Interviewer: The nanobody covers a mostly helical surface of the ribonuclease E inhibitor RraB from Paracoccaceae, a hydrophobic patch bordered by charged residues. Here are the sequences, each numbered sequentially along its chain.

Target: MDMLTQKSETENAFREMAAQGPVPEYADVEFQFVPEGDDADWDALTEAFEELDYEVEWYQGDDANDRWIEVIVGDCPVTFDAVWTHEERLSVLAAVHGFAPRGWTLFVDAQD

Starting nanobody: EVQLVESGGGLVQAGGSLRLSCVASGIPDNFPYAAWYRQPPGNERDWVATITVKKTHYADSVKGRFTVSRDNAKNTLYLQMNSLEPEDTATYYCWDLQKGIWGQGTLVTVSS

Predicted starting complex, target first:
């Protein structure tokens, strides 16, 4: 796990968003974590995230090997500090249980 | 209010050993999800090790040399550092992942 590289990637993402135009003050943020092998402990990581009061979901994509855990943070301030605080905490716990971060996505509601 | 206080830092020759302590005080003072970080002079704070209730995980740079452990009766986290190298010179911090609080740090200097 290379936390400094991950931090730089998130810094760059916020820099790129700011260059493209105004960002919302708040958004829902999804963080994704993929198992690094068959011995990844899905139950233990879910328990840890829930003990930290995070909402956790398990997902399966179209490919049998495309499985991941999502953590959803509602109404997160759209700032580097707020997003990175969650990303770092979640990533440190994910690594202990055999998961790697797969990034995050902002969900900006079309309120129409 | 909970506080974390690191201790045990100092000056040591390369190849030597040190044991750092992180003591939690206040209410609640338990911290089942914790990490050690270090900040080398002039650099960013970087992840060293994570401990949960039953598992530990280490950065590649310290694996096999550093051991994190806990004494729950004393609400104390330890970092045993062996085979120290000059590159291990840093201020070491403990982090309570659940409460989101950091200690003030303890300086470790490894001379060649």
């Amino acid at each position: 796990m290379d936390m400094l590289t991950q931090k730089s990637e998130t810094e760059n993402a916020f820099r790129e968003m700011a260059a493209q135009g105004p960002v919302p003050e708040y958004a829902d943020v999804e963080f994704q974590f993929v198992p690094e092998g068959d011995d990844a402990d899905w139950d233990a990581l879910t328990e840890a995230f829930e003990e930290l009061d995070y909402e956790v979901e398990w997902y399966q994509g179209d490919d049998a090997n495309d499985r991941w855990i999502e953590v959803i943070v509602g109404d997160c301030p759209v700032t580097f500090d707020a997003v990175w605080t969650h990303e770092e905490r979640l990533s440190v716990l994910a690594a202990v249980h055999g998961f790697a971060p797969r990034g995050w996505t902002l969900f900006v509601d079309a309120q129409d | 209010e909970v506080q974390l206080v690191e201790s045990g830092g100092g000056l040591v020759q390369a190849g030597g050993s040190l044991r750092l302590s992180c003591v939690a005080s206040g209410i609640p003072d338990n911290f089942p999800y914790a990490a050690w970080y270090r900040q080398p002079p002039g650099n960013e704070r970087d992840w060293v090790a994570t401990i949960t209730v039953k598992k530990t995980h280490y950065a590649d740079s310290v694996k096999g040399r550093f051991t994190v452990s806990r004494d729950n009766a004393k609400n104390t986290l330890y970092l045993q550092m062996n085979s120290l190298e000059p590159e291990d010179t840093a201020t070491y911090y403990c982090w309570d992942l659940q409460k989101g609080i950091w200690g003030q740090g303890t300086l470790v200097t490894v001379s060649s």

How do they meet?

Designer: The structures and binding changes are all computed, reflecting a model's view of each variant's interface rather than measurements. Binder Trp47, Thr50 and Leu97 surround target Val92, while CDR2 covers target Val96. Binder Tyr33 lies against target Ala48, Glu51, Leu52 and Leu93, and CDR3 meets target Glu88 and Arg89.

Interviewer: What does G100D do in CDR3?

Designer: It outperforms the start in silico and becomes the parent sequence. Glycine only grazes target Arg89, whereas aspartate rests against it. A negative charge plausibly suits that neighbor, although no salt bridge forms. Binder Trp47 loses touch with target Met3, and binder Lys55 loosens from target Val96.

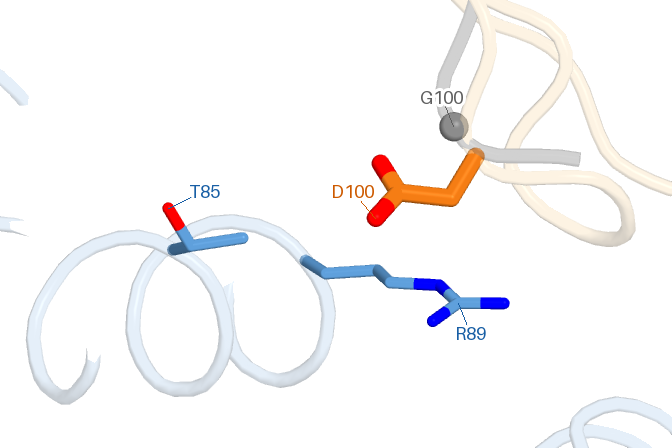
G100D beside target Thr85 and Arg89, with the old side chain gray, the new one orange and target residues blue. Each close-up shows one of several predicted models, with close polar atoms joined by dashes; the text counts only contacts that most of the models share.

Interviewer: What about A35V in CDR1 with K55I in CDR2?

Designer: Predicted affinity is far lower. Valine presses on target Val92 and isoleucine on target Val96, where the old residues hardly reached. These branched side chains may crowd the fit, but either substitution could be responsible.

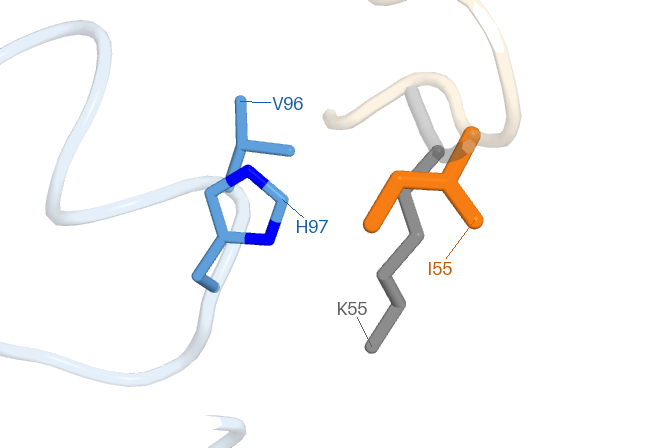
K55I with target Val96 and His97.

Interviewer: And Y33R in CDR1?

Designer: It underperforms badly in silico. Arginine trades tyrosine's hydrogen bond to target Glu51 for a salt bridge, but loses the packing against target Glu51 and Leu52. A flat ring probably covers this partly hydrophobic spot better than a flexible, charged chain.

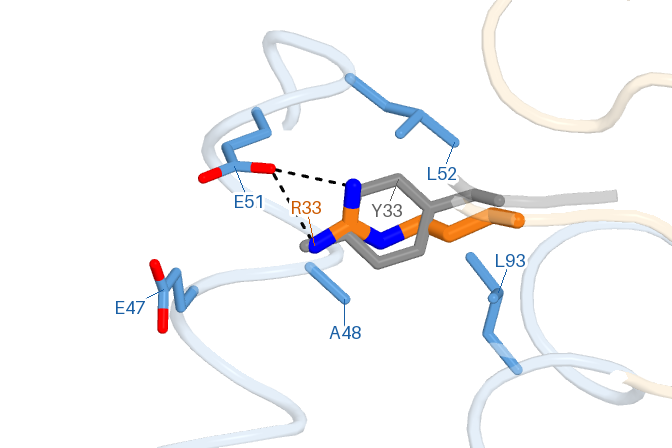
Y33R with target Ala48, Glu51, Leu52 and Leu93.

Interviewer: How does T56F fare in CDR2?

Designer: Predicted binding is reduced. Both residues merely brush target Val96, so the ring adds little. Binder Lys55 even gains a salt bridge to target Asp41, leaving the decline unexplained by the contacts.

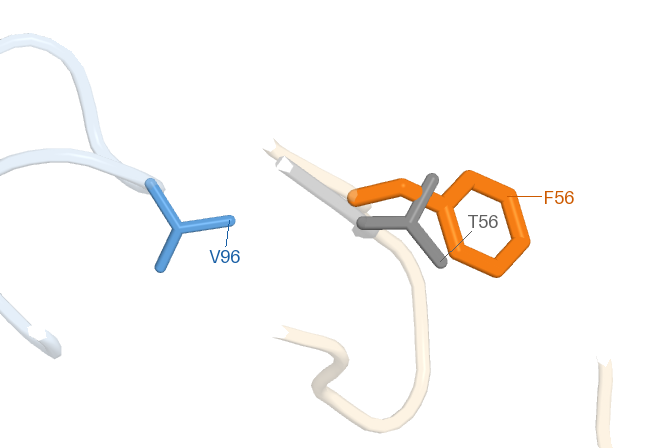
T56F near target Val96.

Interviewer: Suppose K55L is combined with D100E.

Designer: The pair is predicted to destabilize the complex. Leucine settles on target Val96, and the longer glutamate forms a salt bridge with target Arg89. Both look attractive on paper. Hydrophobic bulk at binder position 55 is again a suspect, though unproven.

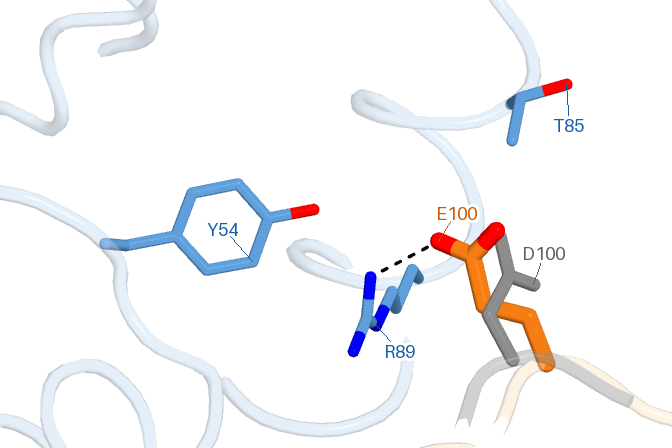
D100E with target Tyr54, Thr85 and Arg89.

Interviewer: What happens with H57N in CDR2?

Designer: Predicted binding is essentially unchanged, so the parent sequence stays. Histidine touches target Ala95 and Val96, and the smaller asparagine keeps only Val96. The ring appears dispensable.

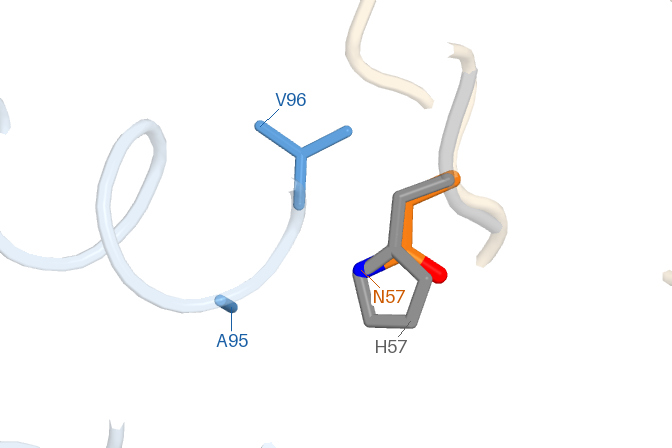
H57N with target Ala95 and Val96.

Interviewer: And Q98R with D100S, both in CDR3?

Designer: Together they are expected to hurt. Arginine stays against target Leu52 but loses glutamine's hydrogen bonds, one to the backbone of target Glu51 and one from its own backbone to target Arg89. Serine scarcely reaches Arg89. Replacing a nearby negative charge with a positive one may also suit that arginine poorly.

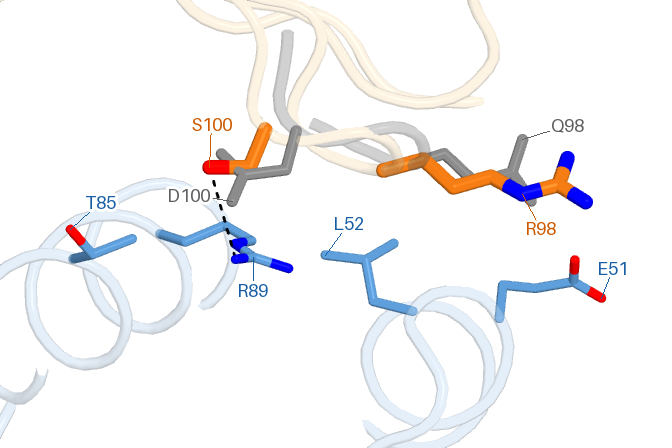
Q98R and D100S with target Glu51, Leu52, Thr85 and Arg89.

Interviewer: What comes of K55G with H57G?

Designer: Predicted binding is improved, and both glycines join Asp100 in the parent sequence. They hardly touch the target, and histidine's packing on target Ala95 and Val96 disappears. However, binder Trp47 now reaches target Met3 and Ala95, and binder Thr50 hydrogen-bonds to the backbone of target Val92. Removing side chains seems to let their neighbors settle closer. That apparently outweighs losing binder Tyr33's hydrogen bond to target Glu51 and binder Asp100's packing on target Arg89.

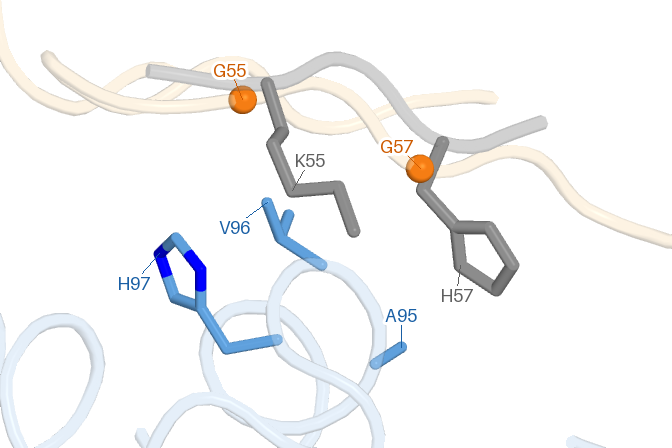
K55G and H57G with target Ala95, Val96 and His97.

Interviewer: How does Q98E compare with that?

Designer: Predicted affinity is about level, and it is not adopted. Glutamate keeps the contact with target Leu52, loses both of glutamine's hydrogen bonds and sits near the like charge of target Glu51. The contacts don't explain why this is tolerated, but those bonds seem inessential.

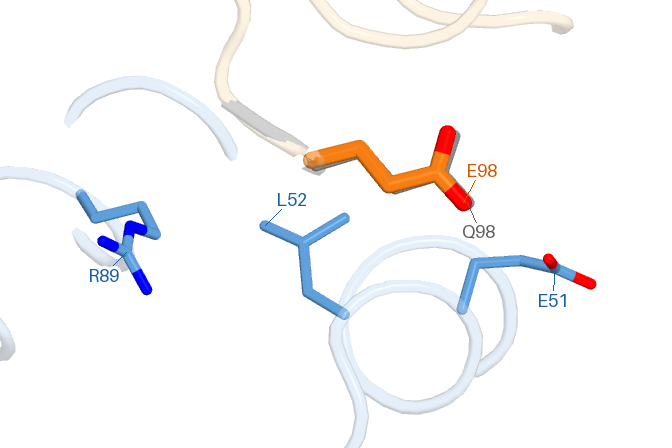
Q98E with target Glu51, Leu52 and Arg89.

Interviewer: What about G57Y?

Designer: This variant underperforms in silico. Tyrosine lies on target Ala95 and Val96, much as histidine did, while binder Trp47 loses Ala95 and binder Thr50 loses its hydrogen bond to target Val92. With only one residue changed, this supports the idea that the space left by glycine is useful.

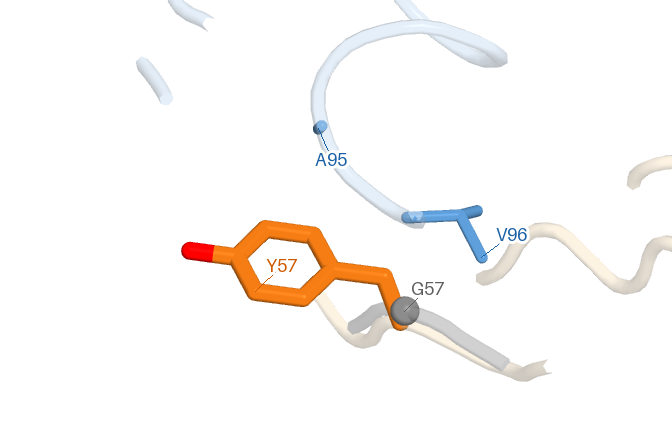
G57Y with target Ala95 and Val96.

Interviewer: And G55D with G57S?

Designer: Predicted affinity is lower. Aspartate, like glycine, only skims target Val96 and His97. Serine leans on Val96, and the same contacts of binder Trp47 and Thr50 vanish. Even a small side chain at position 57 may obstruct them, although aspartate could share the blame.

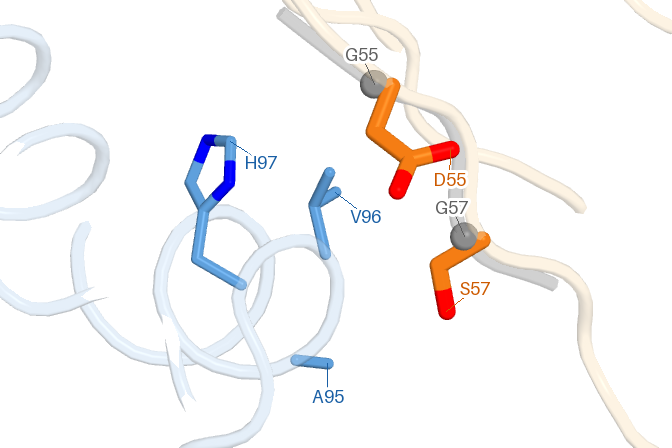
G55D and G57S with target Ala95, Val96 and His97.

Interviewer: What does Y33R do in the current parent sequence?

Designer: It is expected to hurt here too. Arginine touches target Ala48, Glu51 and Leu93 but misses Leu52, this time without a salt bridge. Binder Leu97 also slips off target Val92, and binder Gln98 loses its hydrogen bond to target Arg89. Tyrosine may help position CDR3.

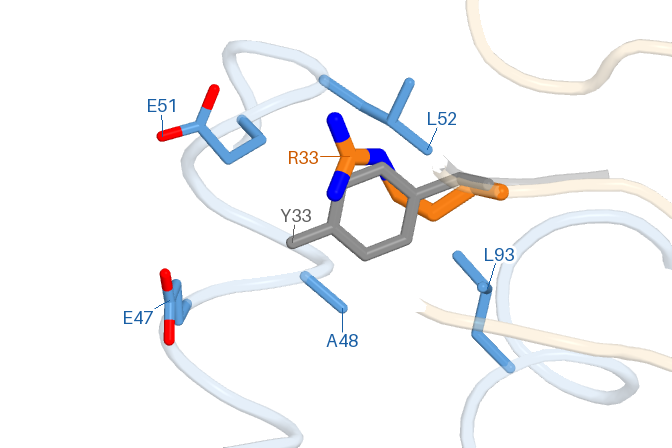
Y33R with target Glu47, Ala48, Glu51, Leu52 and Leu93.

Interviewer: How about G55L with T56L?

Designer: Predicted binding is sharply reduced. Leu55 now presses on target Val96 and His97, while Leu56 stays as peripheral as threonine. Binder Asp100 gains a salt bridge to target Arg89, but binder Trp47 loses target Met3 and Ala95, and binder Tyr33 loses target Leu93. The added bulk perhaps tilts the nanobody.

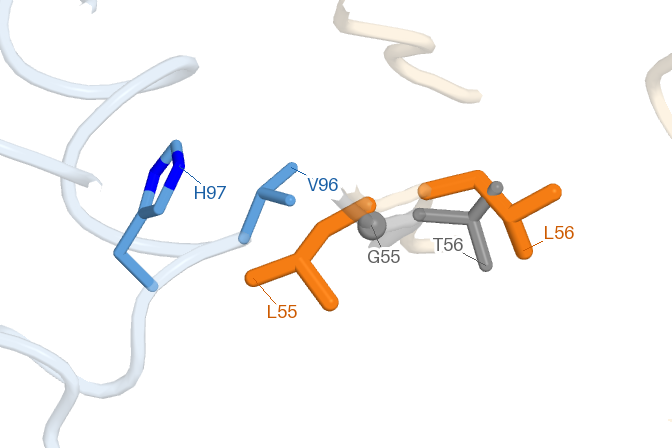
G55L and T56L with target Val96 and His97.

Interviewer: And T50R with T56S, also in CDR2?

Designer: They are predicted to destabilize the complex severely. The model cannot place this variant reliably, so its contacts are unknown. Binder Thr50 normally fits against target Val92 and Val96 and bonds to Val92's backbone. A long, charged arginine probably cannot fit there, though the serine's effect is not separated.

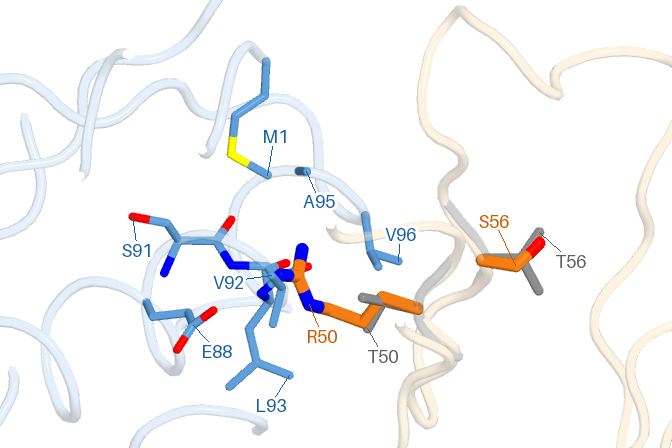
T50R and T56S laid onto the parent sequence's pose, with target Val92, Leu93, Ala95 and Val96.

Interviewer: What follows from L97I with Q98P in CDR3?

Designer: Predicted binding holds roughly steady, and neither is kept. Isoleucine leaves target Val92 and Leu93 to rest on Arg89, while proline keeps target Leu52. The hydrogen bonds from both positions disappear, but binder Asp100 gains a salt bridge to target Arg89, which may compensate.

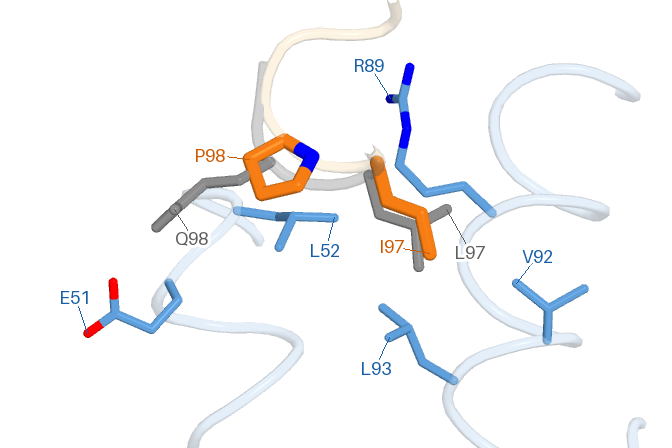
L97I and Q98P with target Glu51, Leu52, Arg89, Val92 and Leu93.

Interviewer: What about D100Y?

Designer: It performs about equally in silico, so aspartate stays. In this parent sequence, aspartate barely reaches target Thr85 and Arg89. Tyrosine lies against both and hydrogen-bonds to Thr85, possibly making up for the lost charge.

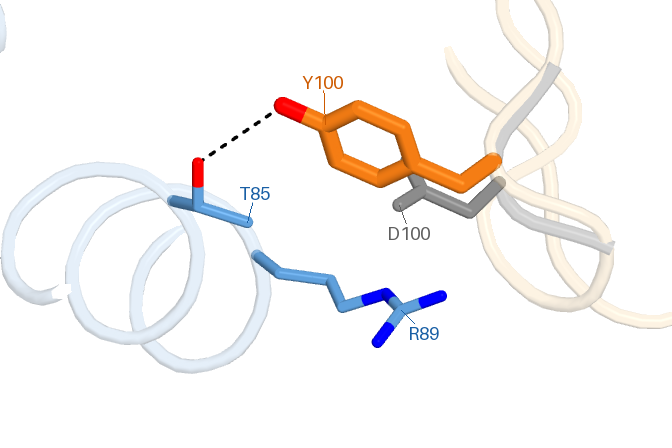
D100Y with target Thr85 and Arg89.

Interviewer: And G55Y with G57S?

Designer: Predicted affinity falls. Tyrosine touches target His97 and hydrogen-bonds to target Asp41, which also gains a salt bridge from binder Lys54. Serine meets target Val96. Yet binder Trp47 loses target Met3 and Ala95, and binder Thr50's hydrogen bond goes again. Gains at the rim apparently cannot offset those losses.

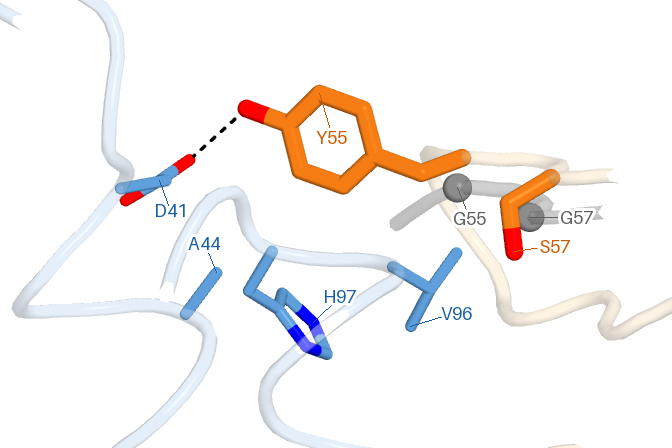
G55Y and G57S with target Asp41, Ala44, Val96 and His97.

Interviewer: Which design comes out best overall?

Designer: The one carrying G100D, K55G and H57G, whose predicted binding is far better than the start's, with a confidently modelled interface.

Final nanobody: EVQLVESGGGLVQAGGSLRLSCVASGIPDNFPYAAWYRQPPGNERDWVATITVKGTGYADSVKGRFTVSRDNAKNTLYLQMNSLEPEDTATYYCWDLQKDIWGQGTLVTVSS

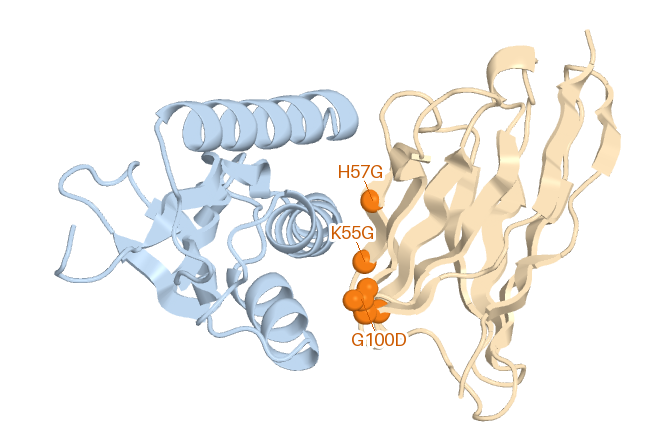
The final complex, with the target pale blue, the binder pale orange and side chains that differ from the start as orange spheres.

Interviewer: What does this target want from a binder?

Designer: The predictions favor a close fit over target Val92, Ala95 and Val96, using binder Trp47's broad ring and a compact Thr50 that bonds to the target backbone. They favor room beside these, with glycine at binder position 57 and, less certainly, 55. They also prefer tyrosine at binder position 33, covering target Leu52 and Leu93.

Binder Tyr37 and Trp95 meet target Glu88, and binder Glu44 and Lys54 pair with target Lys7 and Glu47, though none of these is varied. CDR3 is more forgiving near target Arg89, where aspartate or tyrosine serves at binder position 100 and several side chains can cover target Leu52 from position 98.

The predictions argue against arginine at binder position 33 and probably 50, and against bulk at 55 to 57. An extra contact or salt bridge is not expected to help if it disturbs the fit over the hydrophobic patch.